# Side-chain replacements in a nanobody against an Imm1 family immunity protein

The target was an Imm1 family immunity protein from *Actinomyces*. Its site consisted of β-strands and adjoining loops, with aromatic and sulfur-containing side chains, several glycines and a number of acidic residues.

Target sequence: MTERKDADMSAKHTVSWDDESGGHDSTESVDTIDLLIRKLNGLSRNCVMIFDDPQTIGVGGGENGKVIVYRTEDGATFYNLIGDQKADGTTELFACGQPGEFPDRTIVDIGIAALAVREFLSGKPSSFVWEMDE

Starting nanobody sequence: QVQLVESGGGLVQAGGSLRLSCAASGFIFFILRVAWFRRAPGKEREFVAAIMWRVDTTFYTDSVKGRFTISRDHAKNTVSLQMNSLRPEDTAVYYCAAPNFPGRRINDYAYWGQGTRVTVSA

Structure prediction before any mutation:
């Protein structure tokens, strides 16, 4: 996992996100990104993607306050945020414009996702569990 | 849904060049990457090259490095594969593909074009 050095929390980040009018690209502060994540609803607002080259970190979903969080450097190898490691089912989420079936252990509450993204953007070592998706 | 359509295939002599194009349409806003694969007669589909949609990162299989260049044009929603110094072993049907959203259990390119044929004569 690539770690950022002490990031300026007022720094702006390139993000892609959606709402009722479609997809948007913008440059946003960490606080605004946090708000975008917390507004996810699994319908018109179902994705926030943050580009921190070489990584993309994304949050998808929002139906019933449930999301997945992923990181990738290449769009092929992914690391997923892990919630309940003991969960063994799957749940369908509409995320980033696509329906998908996701292991329940990778599904987290929006609040947890927002904290994980804020931590990532701060450059601090992660206090969350991440697992390579194989 | 995402739709991918390839074009630009044809017959070319060894040492020649072709430029393939992949047009993306539909709900493409959250595409992470687009890749080219190829399938030679009697062989399994193999990875050729990929490009991240939103950053300048590219990937190539070893046998095409230095000869093929992948690029994208956001204004046209296209990905191109410039193929130079073509060899008979590059003969294949070429497909562009894009993965589904991450977190599905499968190493999956969920969206595939129908393919464009490239034939390289000796």
């Amino acid at each position: 996992m690539t770690e950022r050095k002490d990031a300026d929390m007022s720094a702006k980040h390139t993000v892609s996100w959606d709402d009722e009018s479609g997809g948007h690209d913008s440059t946003e502060s960490v606080d605004t990104i946090d708000l975008l994540i917390r507004k996810l609803n699994g319908l018109s607002r179902n994705c926030v993607m943050i580009f921190d080259d070489p990584q993309t970190i994304g949050v998808g979903g929002g139906e019933n306050g449930k999301v997945i969080v992923y990181r990738t450097e290449d769009g092929a190898t992914f690391y997923n945020l892990i919630g309940d490691q003991k969960a063994d089912g799957t749940t369908e989420l509409f995320a980033c414009g696509q329906p998908g079936e996701f292991p329940d252990r990778t599904i987290v509450d929006i609040g947890i996702a927002a904290l994980a993204v804020r931590e990532f953007l701060s450059g601090k070592p992660s206090s969350f569990v991440w697992e390579m998706d194989e | 849904q995402v739709q991918l359509v390839e074009s630009g295939g044809g017959l070319v002599q060894a040492g020649g060049s072709l430029r393939l194009s992949c047009a993306a349409s539909g709900f493409i806003f959250f595409i992470l990457r687009v890749a080219w694969f190829r399938r030679a007669p009697g062989k399994e589909r193999e990875f050729v090259a990929a490009i991240m949609w939103r950053v300048d990162t590219t990937f190539y299989t070893d046998s095409v490095k230095g000869r093929f260049t992948i690029s994208r044009d956001h204004a046209k929603n296209t990905v191109s594969l410039q193929m130079n110094s073509l060899r008979p072993e590059d003969t294949a049907v070429y497909y562009c593909a894009a993965p589904n959203f991450p977190g599905r259990r499968i190493n999956d390119y969920a969206y595939w074009g129908q393919g464009t044929r490239v034939t390289v004569s000796a």

All structures, and all gains and losses described here, were computed rather than measured. Each variant was made from, and compared with, the best design so far, called the reference. Residues are numbered sequentially along each chain, without an antibody numbering scheme.

## F30P/G103L

The pair F30P/G103L was predicted to be very harmful. In CDR1, F30 had lain against target S16, W17, D18, C47, M49 and C96, whereas G103 in CDR3 only grazed the target. The variant could not be placed reliably. Losing the broadly packed ring was a plausible cause, although the two replacements were not separated.

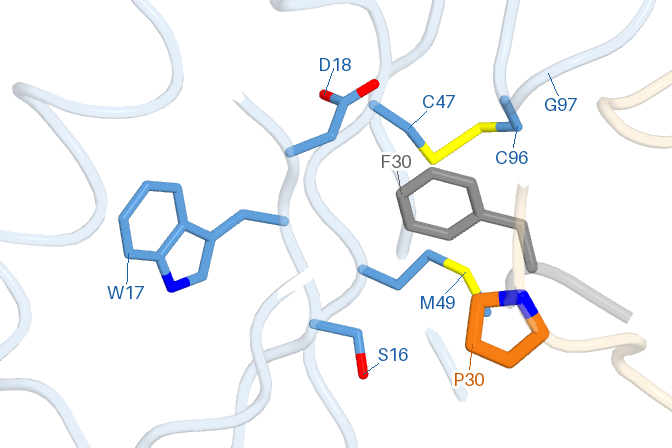
F30P overlaid on the reference pose near target W17, M49 and C96, with the old side chain gray, the new one orange and target residues blue. The close-ups each come from a single predicted structure, whose polar contacts are dashed; the text goes by what most predictions agree on, which may be fewer bonds.

## M52H

M52H, in CDR2, was predicted to be harmful. The methionine had rested on target loop residues D74 and G75, and no dependable pose emerged with histidine. A rigid, polar ring may have fitted this loop less well than a flexible thioether.

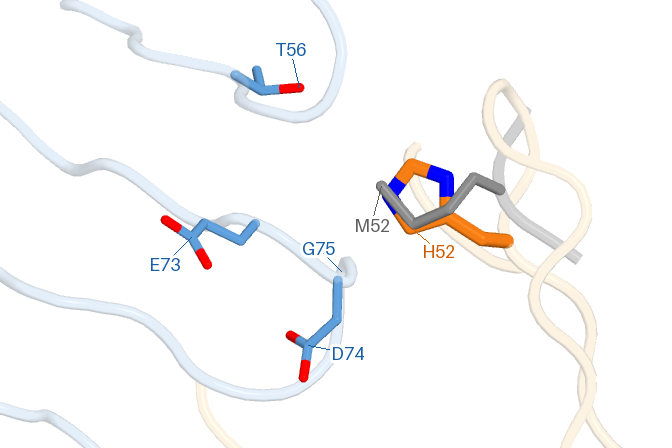
M52H beside target T56, E73, D74 and G75.

## F27L

The CDR1 replacement F27L was strongly harmful in the prediction. F27 had covered target G97, while the leucine variant's position was uncertain. Glycine leaves backbone exposed, which probably suited a flat ring better than a branched side chain.

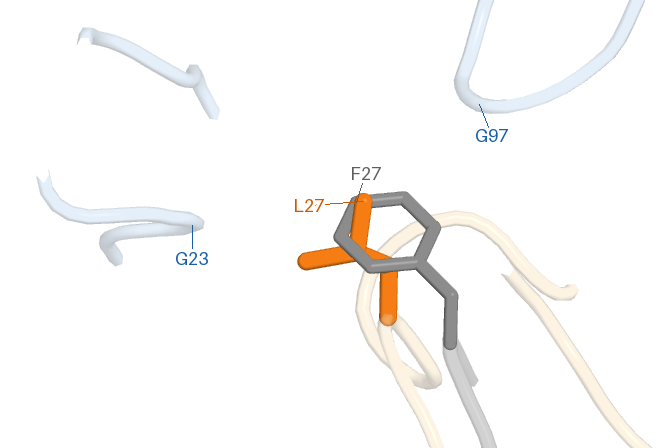
F27L with target G23 and G97.

## F30D/R33H

Together, F30D/R33H were predicted to be very harmful, so the starting design remained the reference. Binder R33 had hydrogen-bonded to the backbone of target D74 and touched G75, which the shorter histidine might not reach. Aspartate would have put a negative charge near target D18 in place of the F30 ring. Without a reliable pose, both explanations remained conjecture.

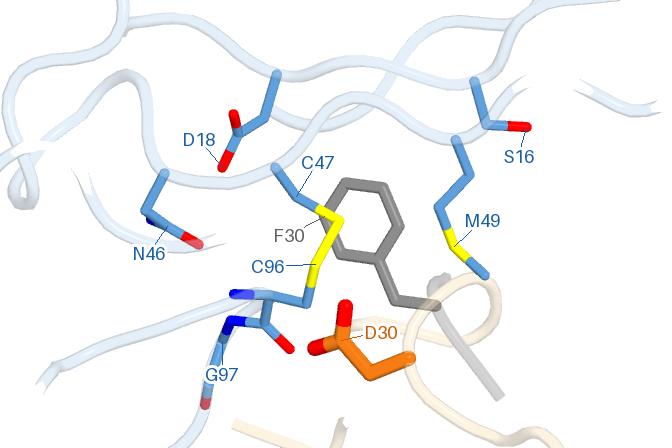
F30D near target S16, D18, C47, M49 and C96.

## G103Y/A110Y

G103Y/A110Y, both in CDR3, were predicted to be helpful and were carried forward. Y103 packed against target F102, which glycine had only brushed, while position 110 made no persistent contact before or after. Elsewhere, binder F27 gained target G23, binder L32 gained target T56, and binder D56 formed a backbone hydrogen bond with target D53, although binder F29 lost target S16. The added aromatic packing offered an explanation, but a contribution from Y110 could not be excluded.

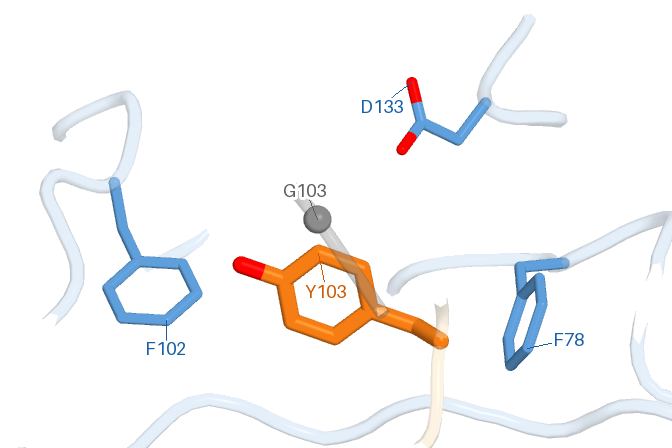
G103Y near target F78, F102 and D133, with the earlier binder overlaid on the variant's pose.

## F101H/Y103L

Against this new reference, F101H/Y103L was predicted to be severely harmful. In CDR3, F101 had contacted target A95, C96, Q98 and F102; histidine instead hydrogen-bonded to the A95 backbone. L103 met target I68 and Y70 rather than F102. The new contacts apparently did not make up for those of the two larger rings.

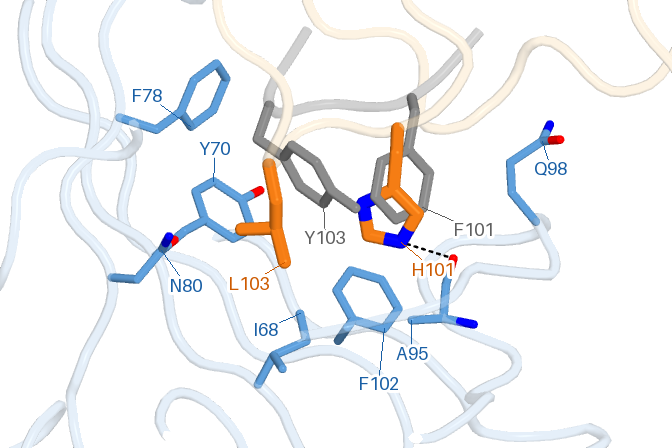
F101H/Y103L among target I68, Y70, A95, Q98 and F102.

## F101M

On its own, F101M was predicted to be harmful. Methionine touched the same target residues as phenylalanine, but the nanobody shifted, and the contacts recently gained by binder F27, L32 and D56 disappeared. The cost may therefore have come from the altered pose, despite some new packing by binder F29 and Y111.

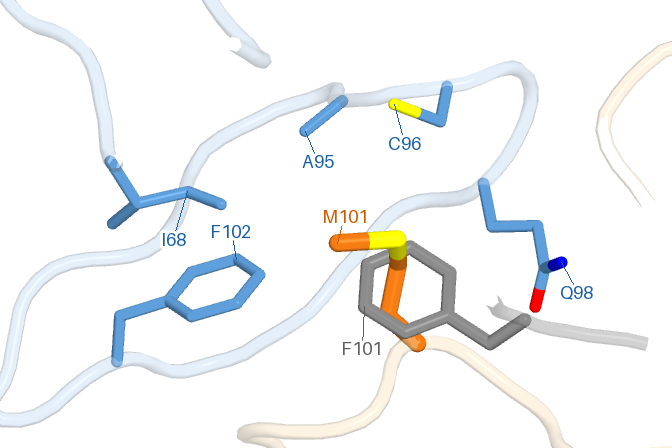
F101M beside target A95, C96, Q98 and F102.

## F30Y/M52I

The prediction for F30Y/M52I was very harmful. Y30 hydrogen-bonded to target D18 and lay on C47, C96 and G97, but lacked the former packing on S16, W17 and M49. I52 scarcely reached target G75 and lost D74. The added hydroxyl may have displaced the ring, and the branched isoleucine may have been too short; either could have contributed.

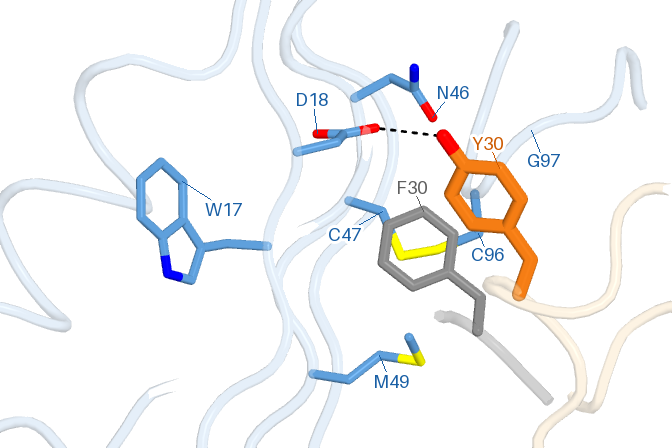
F30Y near target W17, D18, C47, M49, C96 and G97.

## R54S/Y103G

R54S/Y103G was predicted to be highly harmful. In CDR2, serine kept the contact with target F51 but lost arginine's salt bridge to target D25. Returning position 103 to glycine removed the packing on target F102, leaving a marginal contact with D133. A charge pair and an aromatic contact thus vanished together, and their shares of the loss were unknown.

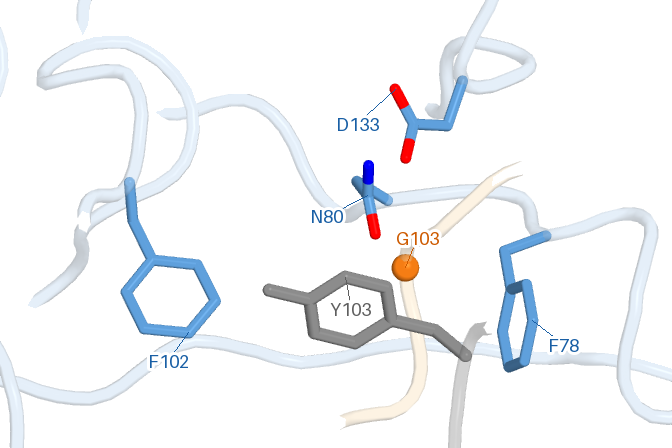
Y103G with target F78, N80, F102 and D133.

## D56S

The single CDR2 replacement D56S was predicted to be helpful and entered the reference. The aspartate had made a backbone hydrogen bond with target D53 while holding a like charge close to it. Serine kept that bond and added a hydrogen bond through its hydroxyl. Both the new bond and relief from repulsion probably contributed.

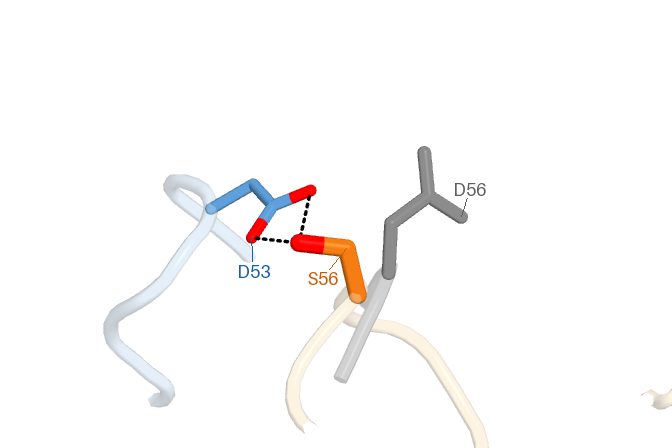
D56S beside target D53.

## F101M in the S56 background

Repeated with S56 present, F101M was again predicted to be harmful. Here phenylalanine had packed against target Y70, A95 and C96, of which methionine retained only C96. Binder F27 also lost target G23, and binder M52 lost target D74. Added contacts from binder F59 to target G75 and A76 seemingly did not compensate.

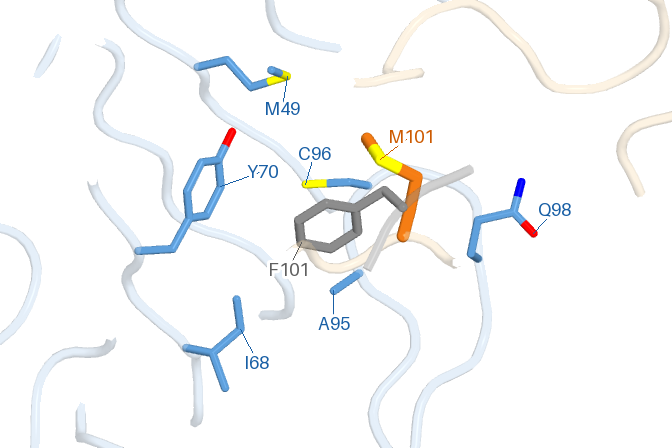
F101M near target Y70, A95, C96 and Q98.

## F29T/F101M

The combination F29T/F101M was predicted to be helpful, and both replacements were retained. In CDR1, F29 had lain across target G23, H24 and D25, with a backbone hydrogen bond to S16; the smaller threonine packed against S16 and G23. M101 contacted target Q98, and binder Y103 gained target I68 and Y70.

Because F101M alone had harmed the same reference, F29T made the difference when methionine was present. It may have let the nanobody settle so that Y103 took over packing from position 101, but the local contacts did not explain the gain, and F29T was never tested alone.

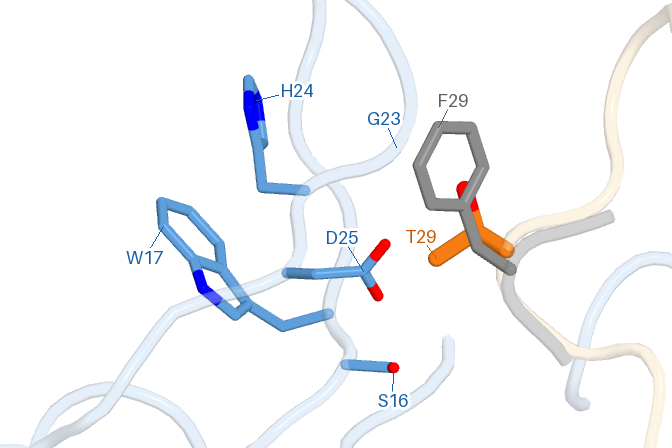
F29T with target S16, W17, G23, H24 and D25.

## T29S/T57V

T29S/T57V was predicted to be very harmful. Serine only skimmed target S16, G23 and their neighbors, suggesting that threonine's methyl group had supported the packing there. Binder position 57, in CDR2, had marginal contact with target P54 and E73 either way, although exchanging its hydroxyl for a methyl group could also have carried a cost.

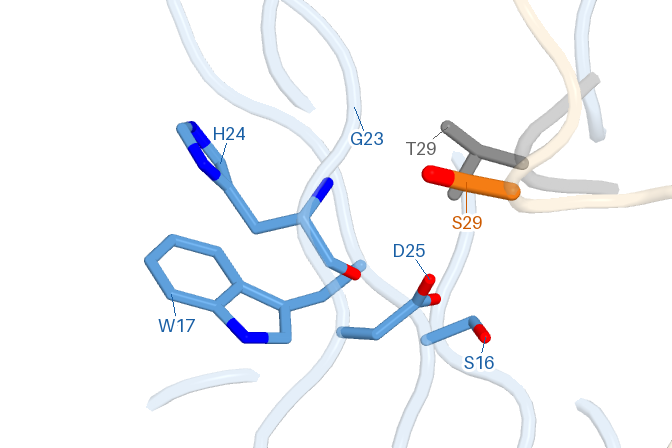
T29S near target S16, W17, G23, H24 and D25.

## P102G

In CDR3, P102G came out as harmful in the prediction. Proline had fitted against target M49, Y70 and C96, whereas glycine only grazed Y70 and F78. The replacement removed a nonpolar ring and probably loosened the loop as well.

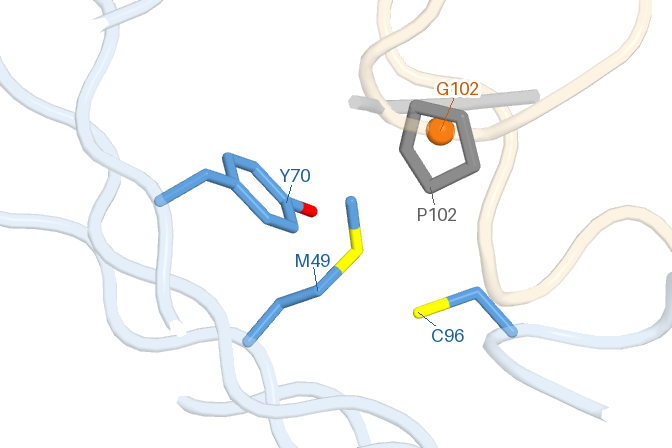
P102G beside target M49, Y70 and C96.

## T29L/F30T

The adjacent replacements T29L/F30T were predicted to be strongly harmful, and no trustworthy pose was obtained. Threonine was unlikely to cover the target patch around W17, M49 and C96 as F30 had. Leucine might also have fitted poorly against target S16 and G23, though the larger phenylalanine had earlier been accommodated at position 29.

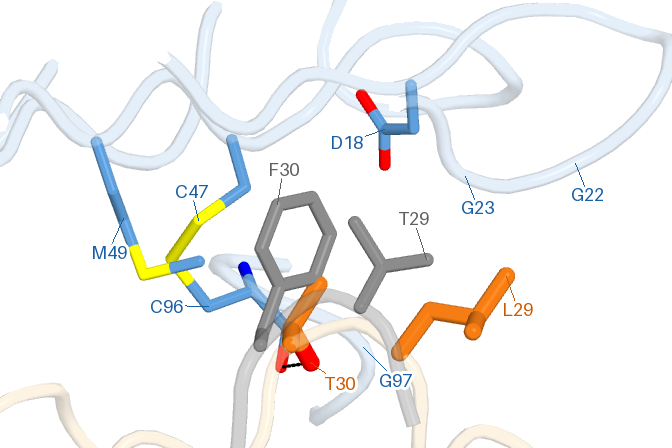
T29L/F30T near target D18, G23, C47, M49 and C96.

## V55G/S56D

V55G/S56D, both in CDR2, were predicted to be very harmful. Valine had packed against target F51, D53 and P54, while glycine hardly reached D53. The restored aspartate made no stable contact, losing serine's hydrogen bonds to target D53. Reduced packing and renewed charge repulsion were both plausible causes.

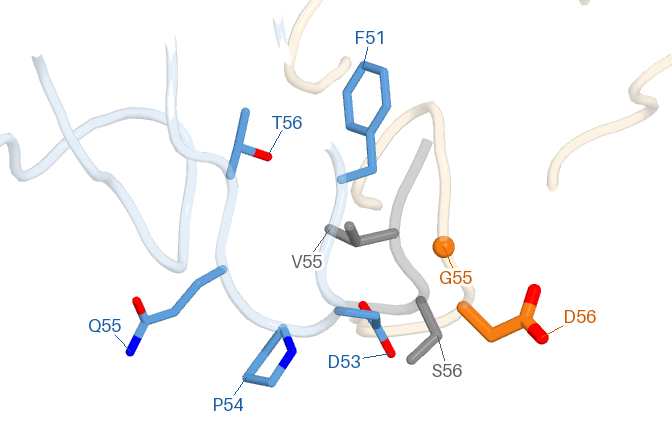
V55G/S56D with target F51, D53, P54, Q55 and T56.

## F29T/D56S/F101M/G103Y/A110Y

The best design overall carried F29T/D56S/F101M/G103Y/A110Y. It was predicted to be far better than the starting nanobody, and its interface was modelled with confidence.

Final sequence: QVQLVESGGGLVQAGGSLRLSCAASGFITFILRVAWFRRAPGKEREFVAAIMWRVSTTFYTDSVKGRFTISRDHAKNTVSLQMNSLRPEDTAVYYCAAPNMPYRRINDYYYWGQGTRVTVSA

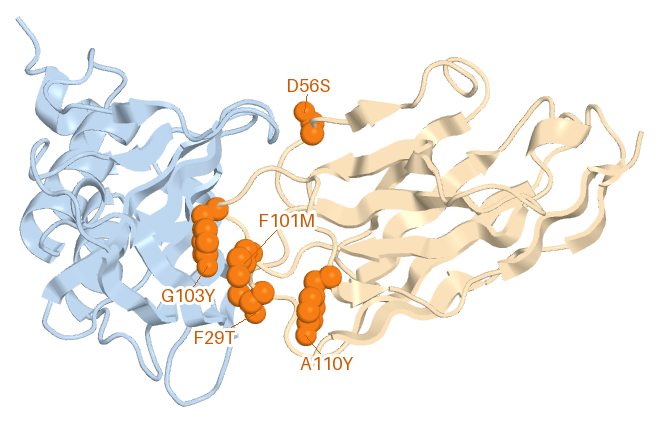
The final complex, with the target pale blue, the binder pale orange and side chains that differ from the start as orange spheres.

In CDR1, the predictions favored phenylalanine at 27, next to a target glycine, and at 30, over the target patch around W17, M49 and C96. In CDR2, they favored methionine at 52 against target G75, arginine at 54 opposite target D25, valine at 55 against target F51 and P54, and a small neutral hydrogen-bond donor at 56 beside target D53. In CDR3, they favored proline at 102 and tyrosine at 103 on the hydrophobic surface around target Y70 and C96. Threonine at 29 and methionine at 101 were favored as a pair, while Y110 had no evident interface role. The preferences at 30, 54, 55 and 103 rested on combined replacements and were therefore less certain.

The predictions argued against an acidic side chain beside target D53, polar residues or proline at binder position 30, glycine at binder positions that supplied packing, and exchanging binder F101 for methionine while F29 remained.